Researcher: The target is the polymerase nucleotidyl transferase domain-containing protein from Mitsuaria sp. 7, possibly one domain of it. Its sequence is: MAWKVFRHAYAQPGRRSALIAELERLIDVLAPVAVVESLLVGGSFLDGRVRAPKDIDCGVFYRAVAGDAAPSGGLAAALGEAVRVARPRGVDARLVPVDAGAEVLIRMSAFLTNLYLAERPAAAGAGRGLLLVSMTREG
The starting binder, a 64-residue minibinder, is: MKFDFDKDKSAQKKALDELLNALTRPDAADEEFELIFDGKKIKTKPSDSEFFVKLDPILFALLK

Modelled complex:
Amino acid sequence: MAWKVFRHAYAQPGRRSALIAELERLIDVLAPVAVVESLLVGGSFLDGRVRAPKDIDCGVFYRAVAGDAAPSGGLAAALGEAVRVARPRGVDARLVPVDAGAEVLIRMSAFLTNLYLAERPAAAGAGRGLLLVSMTREG
Amino acid sequence: MKFDFDKDKSAQKKALDELLNALTRPDAADEEFELIFDGKKIKTKPSDSEFFVKLDPILFALLK
């Protein structure tokens, strides 16, 4: 699903549109150091029986901006600060580098899949799924 | 579980592979991971939202 389509699906004013706005804010804060390529959305945000989810759980798949000699300490600090600031705003973001090797990407993605599908709301018969959102425009 | 990255490159790659394998175990989210890197001990859990950010320095050191 394209990012634009994802935002449109939840455009009605409410808790979900507010959480998407905070997620977009996180993506903007990251942009100078990390280009977000895709999101894996999970948890109660996707559960149609939950009227007002407390947060949006998402894997944030990013590529570091090519500032050569970019010190790993500087990038790690910027990523950590962005995640910490977003958390009280309702964005539970888990950053995954897409350019650290295929095995890293596969295993971190598998972990997020298990995490998001295993955690259930108190309601029985959770209607949760996973949603992959692409930041690239679909034409 | 302990993963020591303050060793030679071969042992660092093995430690990363072991960590990545541990992440796919059913109870991984609740397990405490102790990461030893750059003379420091970092205690974290995969369920911690900052877990992956704490891995970034290790990943970049091994891949660059």
How does this design sit on the target?

Modeller: The binder uses two helices and the loop between them. On its first helix, Leu20 lies against the target's Glu103, Val104 and Arg107, Asn21 hydrogen-bonds to Arg107, and Leu23 rests on Phe111. In the loop, the backbones of binder residues Pro46, Ser47 and Asp48 hydrogen-bond to the target's Arg94. The second helix contributes most of the nonpolar surface. Its Phe52 sits among Arg94, Val96, Met108, Phe111 and Leu112, while Val53 meets Gly80 and Val83, and Glu50 forms a salt bridge with Arg84. All of this is computed, not measured: the structures are predictions, and each change in binding reflects how a structure prediction model scores that variant's interface.

Researcher: The first step is p.Leu20Tyr + p.Val53Thr + p.Leu63Trp. What do those side chains do beforehand, and what follows?

Modeller: Leu20 covers Glu103, Val104 and Arg107, Val53 lies on Gly80 and Val83, and Leu63 touches Ala100. With the three replacements, the binder is less likely to bind, by the model, so the template stays as it is. The new pose is too uncertain to read contacts from. One possible reason is that Thr53 puts a polar group where Val53 offered a nonpolar one, but the trio can't be separated.

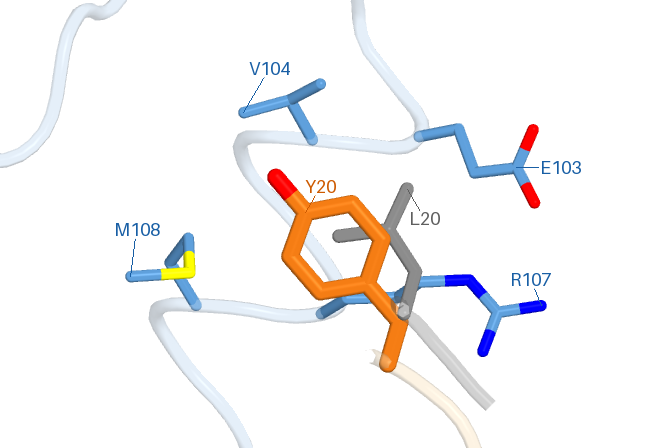
Close-up of p.Leu20Tyr with the target's Glu103, Val104, Arg107 and Met108; the old side chain is gray, the new one orange and the target residues blue. Each close-up shows one of several predicted models, with close polar atoms joined by dashes; the text goes by what most predictions agree on, which may be fewer bonds.

Researcher: Next is a single replacement on the second helix, p.Phe52Trp. Does the larger aromatic ring suit that site?

Modeller: Phe52 is in contact with Arg94, Val96, Met108, Phe111 and Leu112, a mostly nonpolar patch. The replacement is predicted to impair binding, and Phe52 remains in the template. No reliable placement comes back for Trp52. Its extra bulk may not fit this version of the binder, though without a dependable pose that is only a guess.

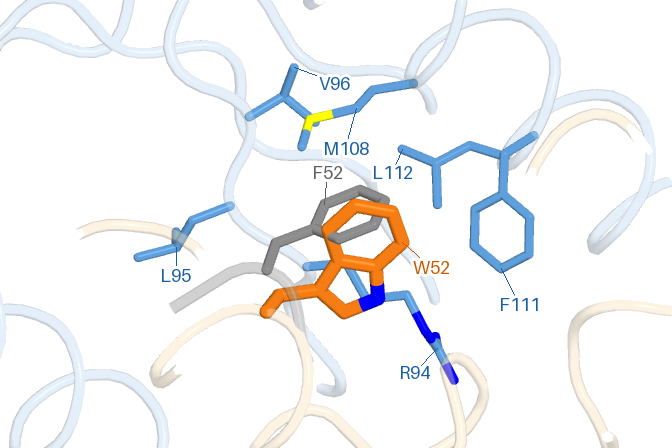
Close-up of p.Phe52Trp with the target's Arg94, Leu95, Val96, Met108, Phe111 and Leu112.

Researcher: Then p.Pro57Leu, also alone. What is the proline doing in the helix?

Modeller: Pro57 rests against the target's Ala76. Changing it is predicted to improve binding, and Leu57 enters the template. Leu57 still rests on Ala76, so the direct contact hardly explains the gain. Elsewhere, Thr24 picks up a hydrogen bond to Arg107, while the backbone hydrogen bonds from Pro46 and Asp48 to Arg94 disappear. Proline can't donate a backbone hydrogen bond within a helix and leucine can, so a better-formed helix is a plausible cause.

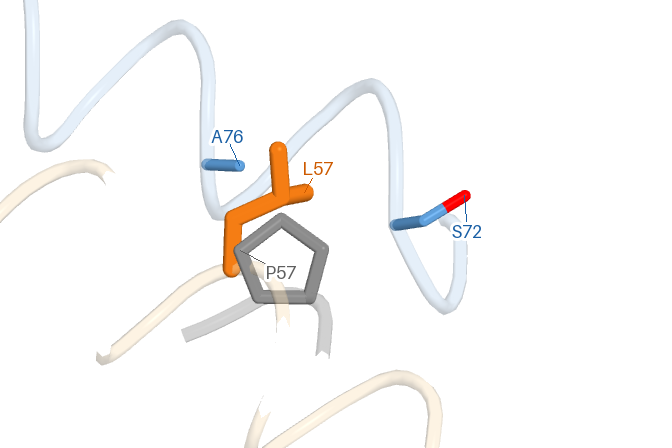
Close-up of p.Pro57Leu with the target's Ser72 and Ala76.

Researcher: On that template, the next step is p.Ala28Ser + p.Asp48Asn + p.Leu59Phe. Where do these three sit?

Modeller: Ala28 and Asp48 are loop residues that only graze Phe111 and Arg94. Leu59, on the second helix, lies on Pro97 and Val104. The combination is predicted to diminish binding and is dropped. Phe59 keeps both contacts and adds Met108, and Ser28 and Asn48 remain marginal. Meanwhile Leu20 loses Val104, Thr24 loses its hydrogen bond to Arg107, and Phe52 loses Val96. The larger ring at 59 may push the helices slightly out of place, but the contacts don't prove it.

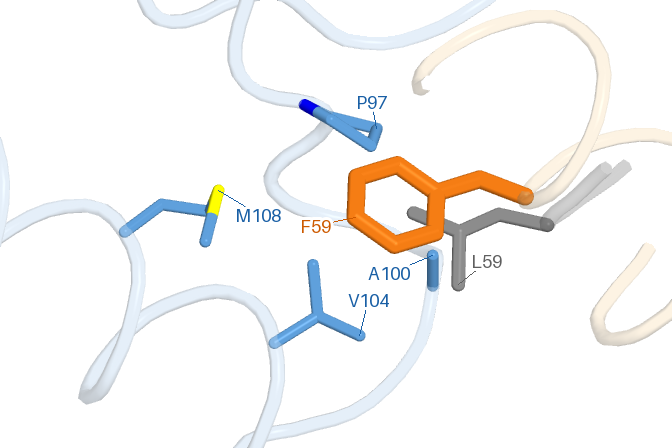
Close-up of p.Leu59Phe with the target's Pro97, Ala100, Val104 and Met108.

Researcher: What about p.Val53Ser + p.Lys54Met + p.Phe60Ile?

Modeller: Val53 covers Gly80 and Val83. Lys54 is near Arg84, an unhelpful pairing of like charges. Phe60 reaches Tyr62, Leu75 and Leu79. Together the replacements make the binder less likely to bind, by the model, and the template is unchanged. Ser53 and Met54 hold no lasting contact with the target, and Ile60 touches Ala76 and Leu79 but no longer Tyr62 or Leu75. Thr24 also lets go of Arg107. The likely reason is lost nonpolar and aromatic surface, which outweighs any relief from removing the lysine's charge.

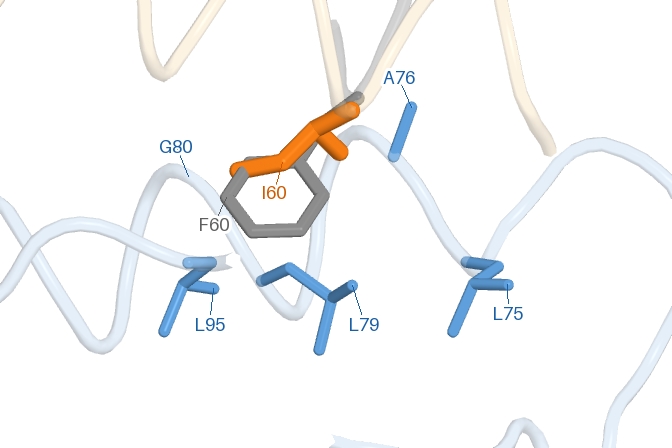
Close-up of p.Phe60Ile, with the old binder laid onto the new pose, and the target's Leu75, Ala76, Leu79, Gly80 and Leu95.

Researcher: The following step is p.Glu50Ala + p.Leu59Phe + p.Ala61Arg. Which of these positions already matters at the interface?

Modeller: Glu50 makes a salt bridge with Arg84, and Leu59 sits on Pro97 and Val104. Ala61 has no steady contact with the target. The set is predicted to impair binding by a wide margin, so none of it is kept. The model can't settle on a pose. Ala50 can't pair with Arg84's charge, which may contribute, but the shares of the three replacements remain unknown.

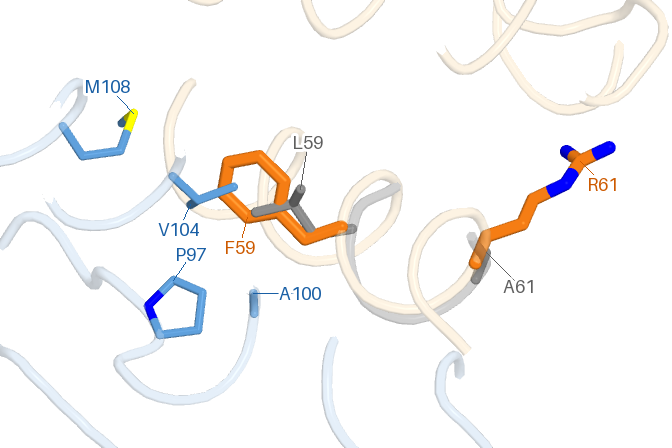
Close-up of p.Leu59Phe and p.Ala61Arg with the target's Pro97, Ala100, Val104 and Met108.

Researcher: Now p.Phe52Trp is tried alone again, this time with Leu57 in the template. What does Phe52 touch here?

Modeller: The same neighbours as at the start: Arg94, Val96, Met108, Phe111 and Leu112. The variant is much less likely to bind, by the model, and Phe52 stays. Again there is no pose firm enough to interpret. The change at 57 doesn't make room for tryptophan, and size remains the simplest explanation, still unproven.

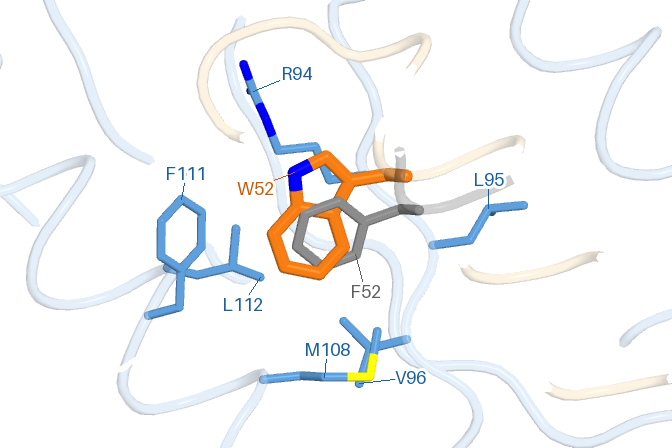
Close-up of p.Phe52Trp, on the template carrying Leu57, with the target's Arg94, Leu95, Val96, Met108, Phe111 and Leu112.

Researcher: Next comes p.Asp56Glu + p.Leu59Lys + p.Lys64Leu, all toward the end of the chain.

Modeller: Asp56 hydrogen-bonds to Tyr62 and also touches Leu95. Leu59 lies on Pro97 and Val104, and Lys64 lies along Pro71. A large drop in binding is predicted, and the template carries on without these replacements. Their contacts can't be assigned with any confidence. Lys59 would place a charge against nonpolar Pro97 and Val104, a likely cost, although the other two replacements could also contribute.

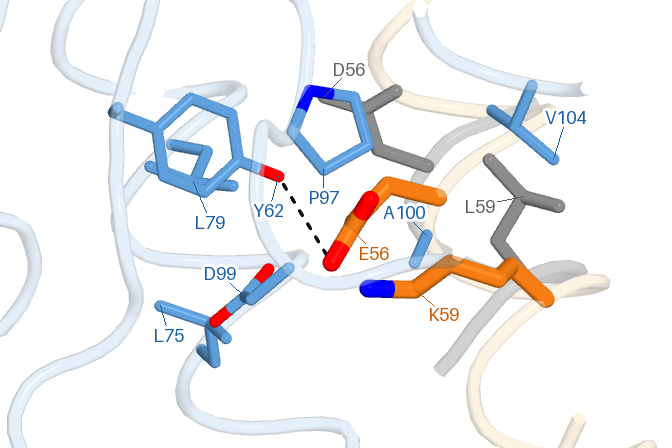
Close-up of p.Asp56Glu and p.Leu59Lys with the target's Tyr62, Leu75, Leu79, Pro97, Asp99, Ala100 and Val104.

Researcher: Then p.Leu20Tyr + p.Ser47Glu + p.Lys54Trp. What are the old residues doing?

Modeller: Leu20 lies on Val104 and Arg107, Ser47 hydrogen-bonds to Arg94 through its backbone, and Lys54 is close to the like-charged Arg84. This step is predicted to diminish binding, and the template holds. Tyr20 keeps Arg107 but exchanges Val104 for Met108. Glu47 retains the backbone hydrogen bond, and Trp54 only skims Arg84. Thr24 loses Arg107 and Phe52 loses Met108. Tyr20 may be too bulky to sit as leucine does, but the effect belongs to the whole set.

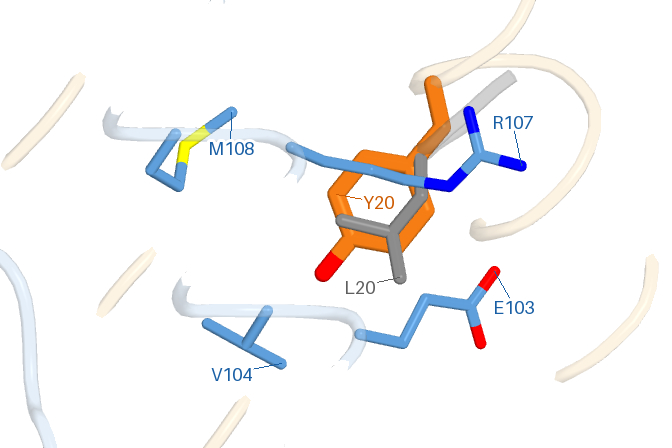
Close-up of p.Leu20Tyr with the target's Glu103, Val104, Arg107 and Met108.

Researcher: How does p.Leu20Phe + p.Leu23Gln + p.Phe60Tyr fare?

Modeller: Leu20 touches Val104 and Arg107, Leu23 rests on Phe111, and Phe60 lies among Tyr62, Leu75 and Leu79. With all three changed, the binder is far less likely to bind, by the model, and the template is retained. The predicted placement is too vague to show new contacts. Gln23 offers a polar side chain to aromatic Phe111, a probable penalty, but one that can't be isolated here.

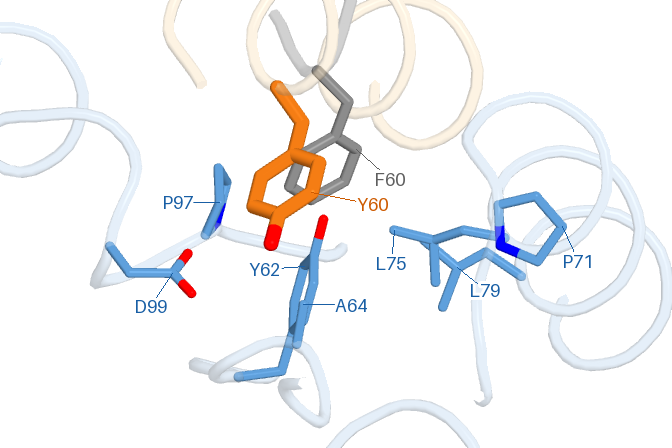
Close-up of p.Phe60Tyr with the target's Tyr62, Ala64, Pro71, Leu75, Leu79, Pro97 and Asp99.

Researcher: The next step is p.Phe52Trp + p.Asp56Ser + p.Phe60His, three positions on one helix.

Modeller: Phe52 has its usual nonpolar neighbours plus Arg94. Asp56 hydrogen-bonds to Tyr62 and touches Leu95, and Phe60 covers Tyr62, Leu75 and Leu79. The trio is predicted to boost binding, and all three replacements join the template. Trp52 keeps Arg94, Met108, Phe111 and Leu112 and gains Leu95. The side chain of Ser56 hydrogen-bonds to Tyr62 and to the backbone of Leu95, and His60 hydrogen-bonds to Tyr62 while still touching Leu75. Glu50 loses its salt bridge with Arg84, so that bond isn't essential to the gain. The smaller Ser56 and His60 may let the helix settle differently around Trp52, but only the set is tested.

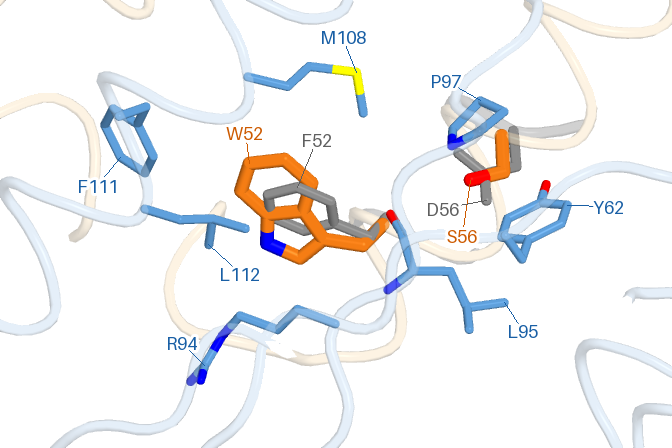
Close-up of p.Phe52Trp and p.Asp56Ser with the target's Tyr62, Arg94, Leu95, Pro97, Met108, Phe111 and Leu112.

Researcher: From the new template, what does p.Leu23Thr + p.Ala28Val + p.Pro46Leu do?

Modeller: All three old residues are near Phe111: Leu23 and Pro46 rest on it, and Ala28 just brushes it. Their replacement is predicted to impair binding severely, and the template doesn't change. The interface can't be resolved in the prediction. Thr23 is smaller and more polar than leucine, which may weaken the cover over Phe111, though the other two replacements are equally open to blame.

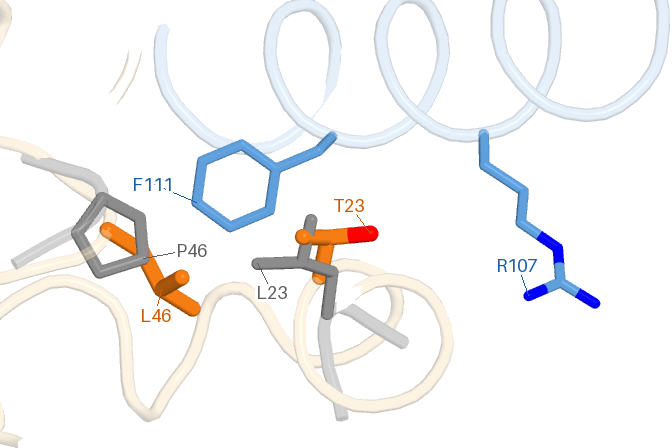
Close-up of p.Leu23Thr and p.Pro46Leu with the target's Arg107 and Phe111.

Researcher: And p.Leu20Thr + p.Leu55Met + p.Ser56Gln?

Modeller: Leu20 now touches Arg107, Leu55 rests on Met108, and Ser56 bonds to Tyr62 and to the backbone of Leu95. The result is a large predicted loss of binding, so the template is kept. Thr20 touches Val104 and hydrogen-bonds to Arg107, and Met55 still meets Met108. Gln56 leaves Tyr62 and Pro97, and its side chain hydrogen-bonds to the backbone of Ala76 instead. Trp52 also loses Leu95. The longer Gln56 may disturb a good fit, but with contacts gained as well as lost, the size of the drop isn't really explained.

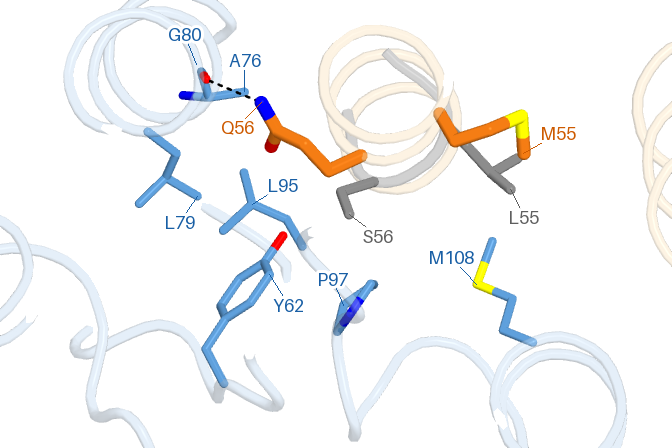
Close-up of p.Leu55Met and p.Ser56Gln with the target's Tyr62, Ala76, Leu79, Gly80, Leu95, Pro97 and Met108.

Researcher: The next set, p.Asn21Asp + p.Ser47Glu + p.Ser49Glu, adds only acidic residues. What is there before?

Modeller: Asn21 is at the edge of Arg107, Ser47 holds Arg94 through its backbone, and Ser49 lightly touches Val83, Asp92, Ala93 and Arg94. By the model, the new version is more likely to bind, and all three replacements are carried forward. Asp21 forms a salt bridge with Arg107, which is the likeliest source of the gain. Glu47 keeps the backbone hydrogen bond. Glu49 lies more firmly on Val83, Asp92 and Ala93, but its charge is close to that of Asp92, which should count against it. The separate contributions aren't known.

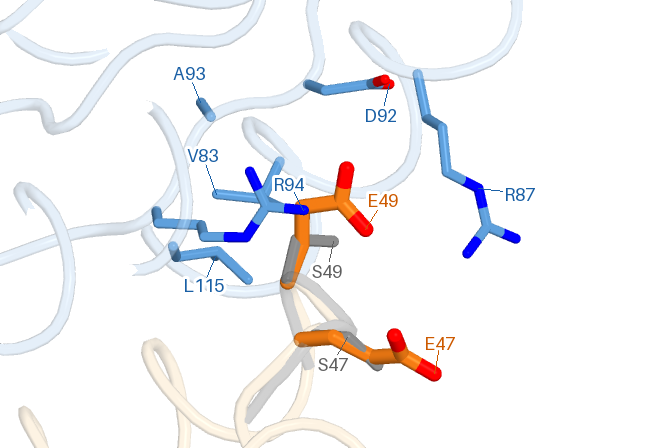
Close-up of p.Ser47Glu and p.Ser49Glu with the target's Val83, Arg87, Asp92, Ala93, Arg94 and Leu115.

Researcher: Then p.Thr24Ser + p.Leu59Ala + p.Leu63Lys. How much contact is at stake?

Modeller: Thr24 has no steady contact at this point. Leu59 reaches Pro97, Ala100, Val104 and Met108, and Leu63 touches Ala100. The combination is predicted to diminish binding, and the template stands. Ser24 gains a hydrogen bond to Arg107 and Lys63 still touches Ala100, but Ala59 keeps only Val104. Loss of leucine's nonpolar bulk at 59 is the likely reason.

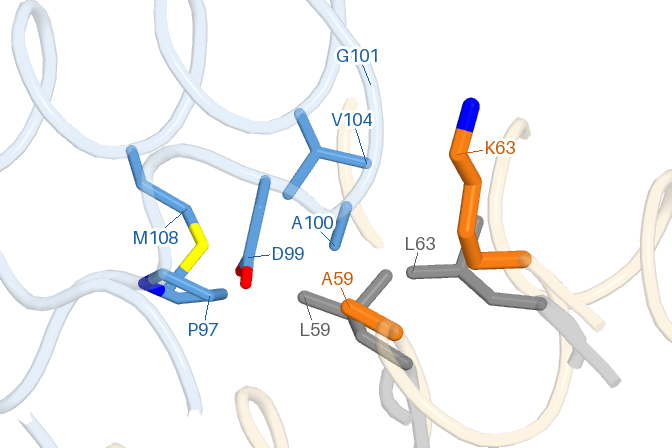
Close-up of p.Leu59Ala and p.Leu63Lys with the target's Pro97, Asp99, Ala100, Gly101, Val104 and Met108.

Researcher: The last step is p.Asp21Asn + p.Trp52Glu + p.His60Lys. What does it put at risk?

Modeller: Asp21 holds a salt bridge with Arg107. Trp52 spans Arg94, Leu95, Val96, Met108, Phe111 and Leu112, and His60 hydrogen-bonds to Tyr62 and touches Leu75. Binding is predicted to suffer badly, and the replacements are rejected. The pose is too doubtful to describe. Glu52 would set a charge among mostly nonpolar side chains, a probable cost, but the losses at 21 and 60 can't be ruled out.

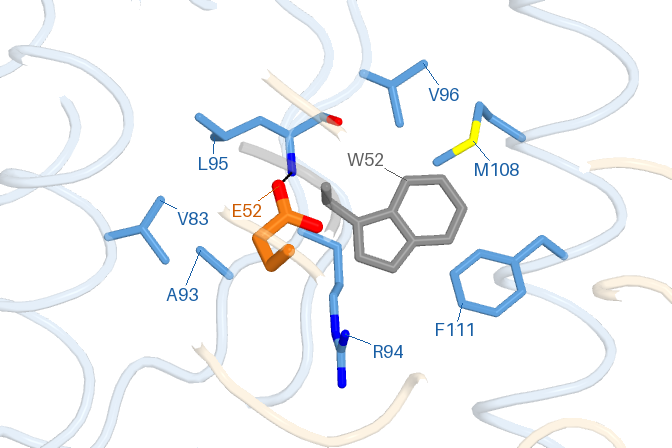
Close-up of p.Trp52Glu with the target's Val83, Ala93, Arg94, Leu95, Val96, Met108 and Phe111.

Researcher: Which design is the overall best?

Modeller: It is the template carrying Asp21, Glu47, Glu49, Trp52, Ser56, Leu57 and His60, predicted to bind far better than the starting design. Whether it binds in reality is unknown.
Final binder: MKFDFDKDKSAQKKALDELLDALTRPDAADEEFELIFDGKKIKTKPEDEEFWVKLSLILHALLK

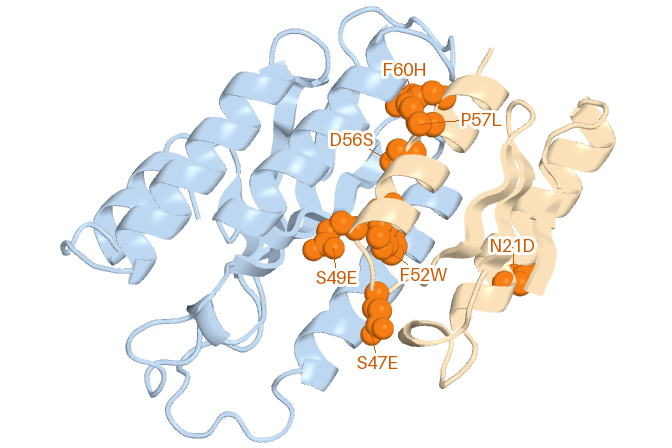
The whole final complex, with the target pale blue, the binder pale orange and the side chains that differ from the start shown as orange spheres.

Researcher: What, then, does this target want from a binder?

Modeller: The predictions favor a nonpolar core on the second helix, with polar groups placed around it. Position 52 carries much of the interface and favors a large aromatic. Trp52 does well alongside Ser56 and His60 but fails twice alone, so it depends on its surroundings, and a charge there looks risky. Position 59 favors leucine: phenylalanine, lysine and alanine all appear only in sets that lose. Position 53 favors valine over serine or threonine, with the same caveat.

Position 57 gives the cleanest lesson, since leucine beats proline there on its own. At 56, a short side chain that can hydrogen-bond near Tyr62 and Leu95 is favored, and the longer glutamate and glutamine occur in losing sets. At 60, histidine, which meets both Tyr62 and Leu75, belongs to a winning set, while isoleucine, tyrosine and lysine don't.

On the first helix, leucine is favored at 20 and 23, facing Val104, Arg107 and Phe111. An acid at 21 suits Arg107. In the loop, the backbone at 47 holds Arg94, and glutamate is tolerated there in one set but also appears in a losing one. Glu49 arrives with a gain, yet its closeness to Asp92 is a reason for caution.

What to avoid, on these predictions, is polar or charged side chains against the nonpolar patches, and extra bulk without matching changes nearby. Most of these replacements are tested in groups, so apart from those at 52 and 57, each remains a lead to test singly.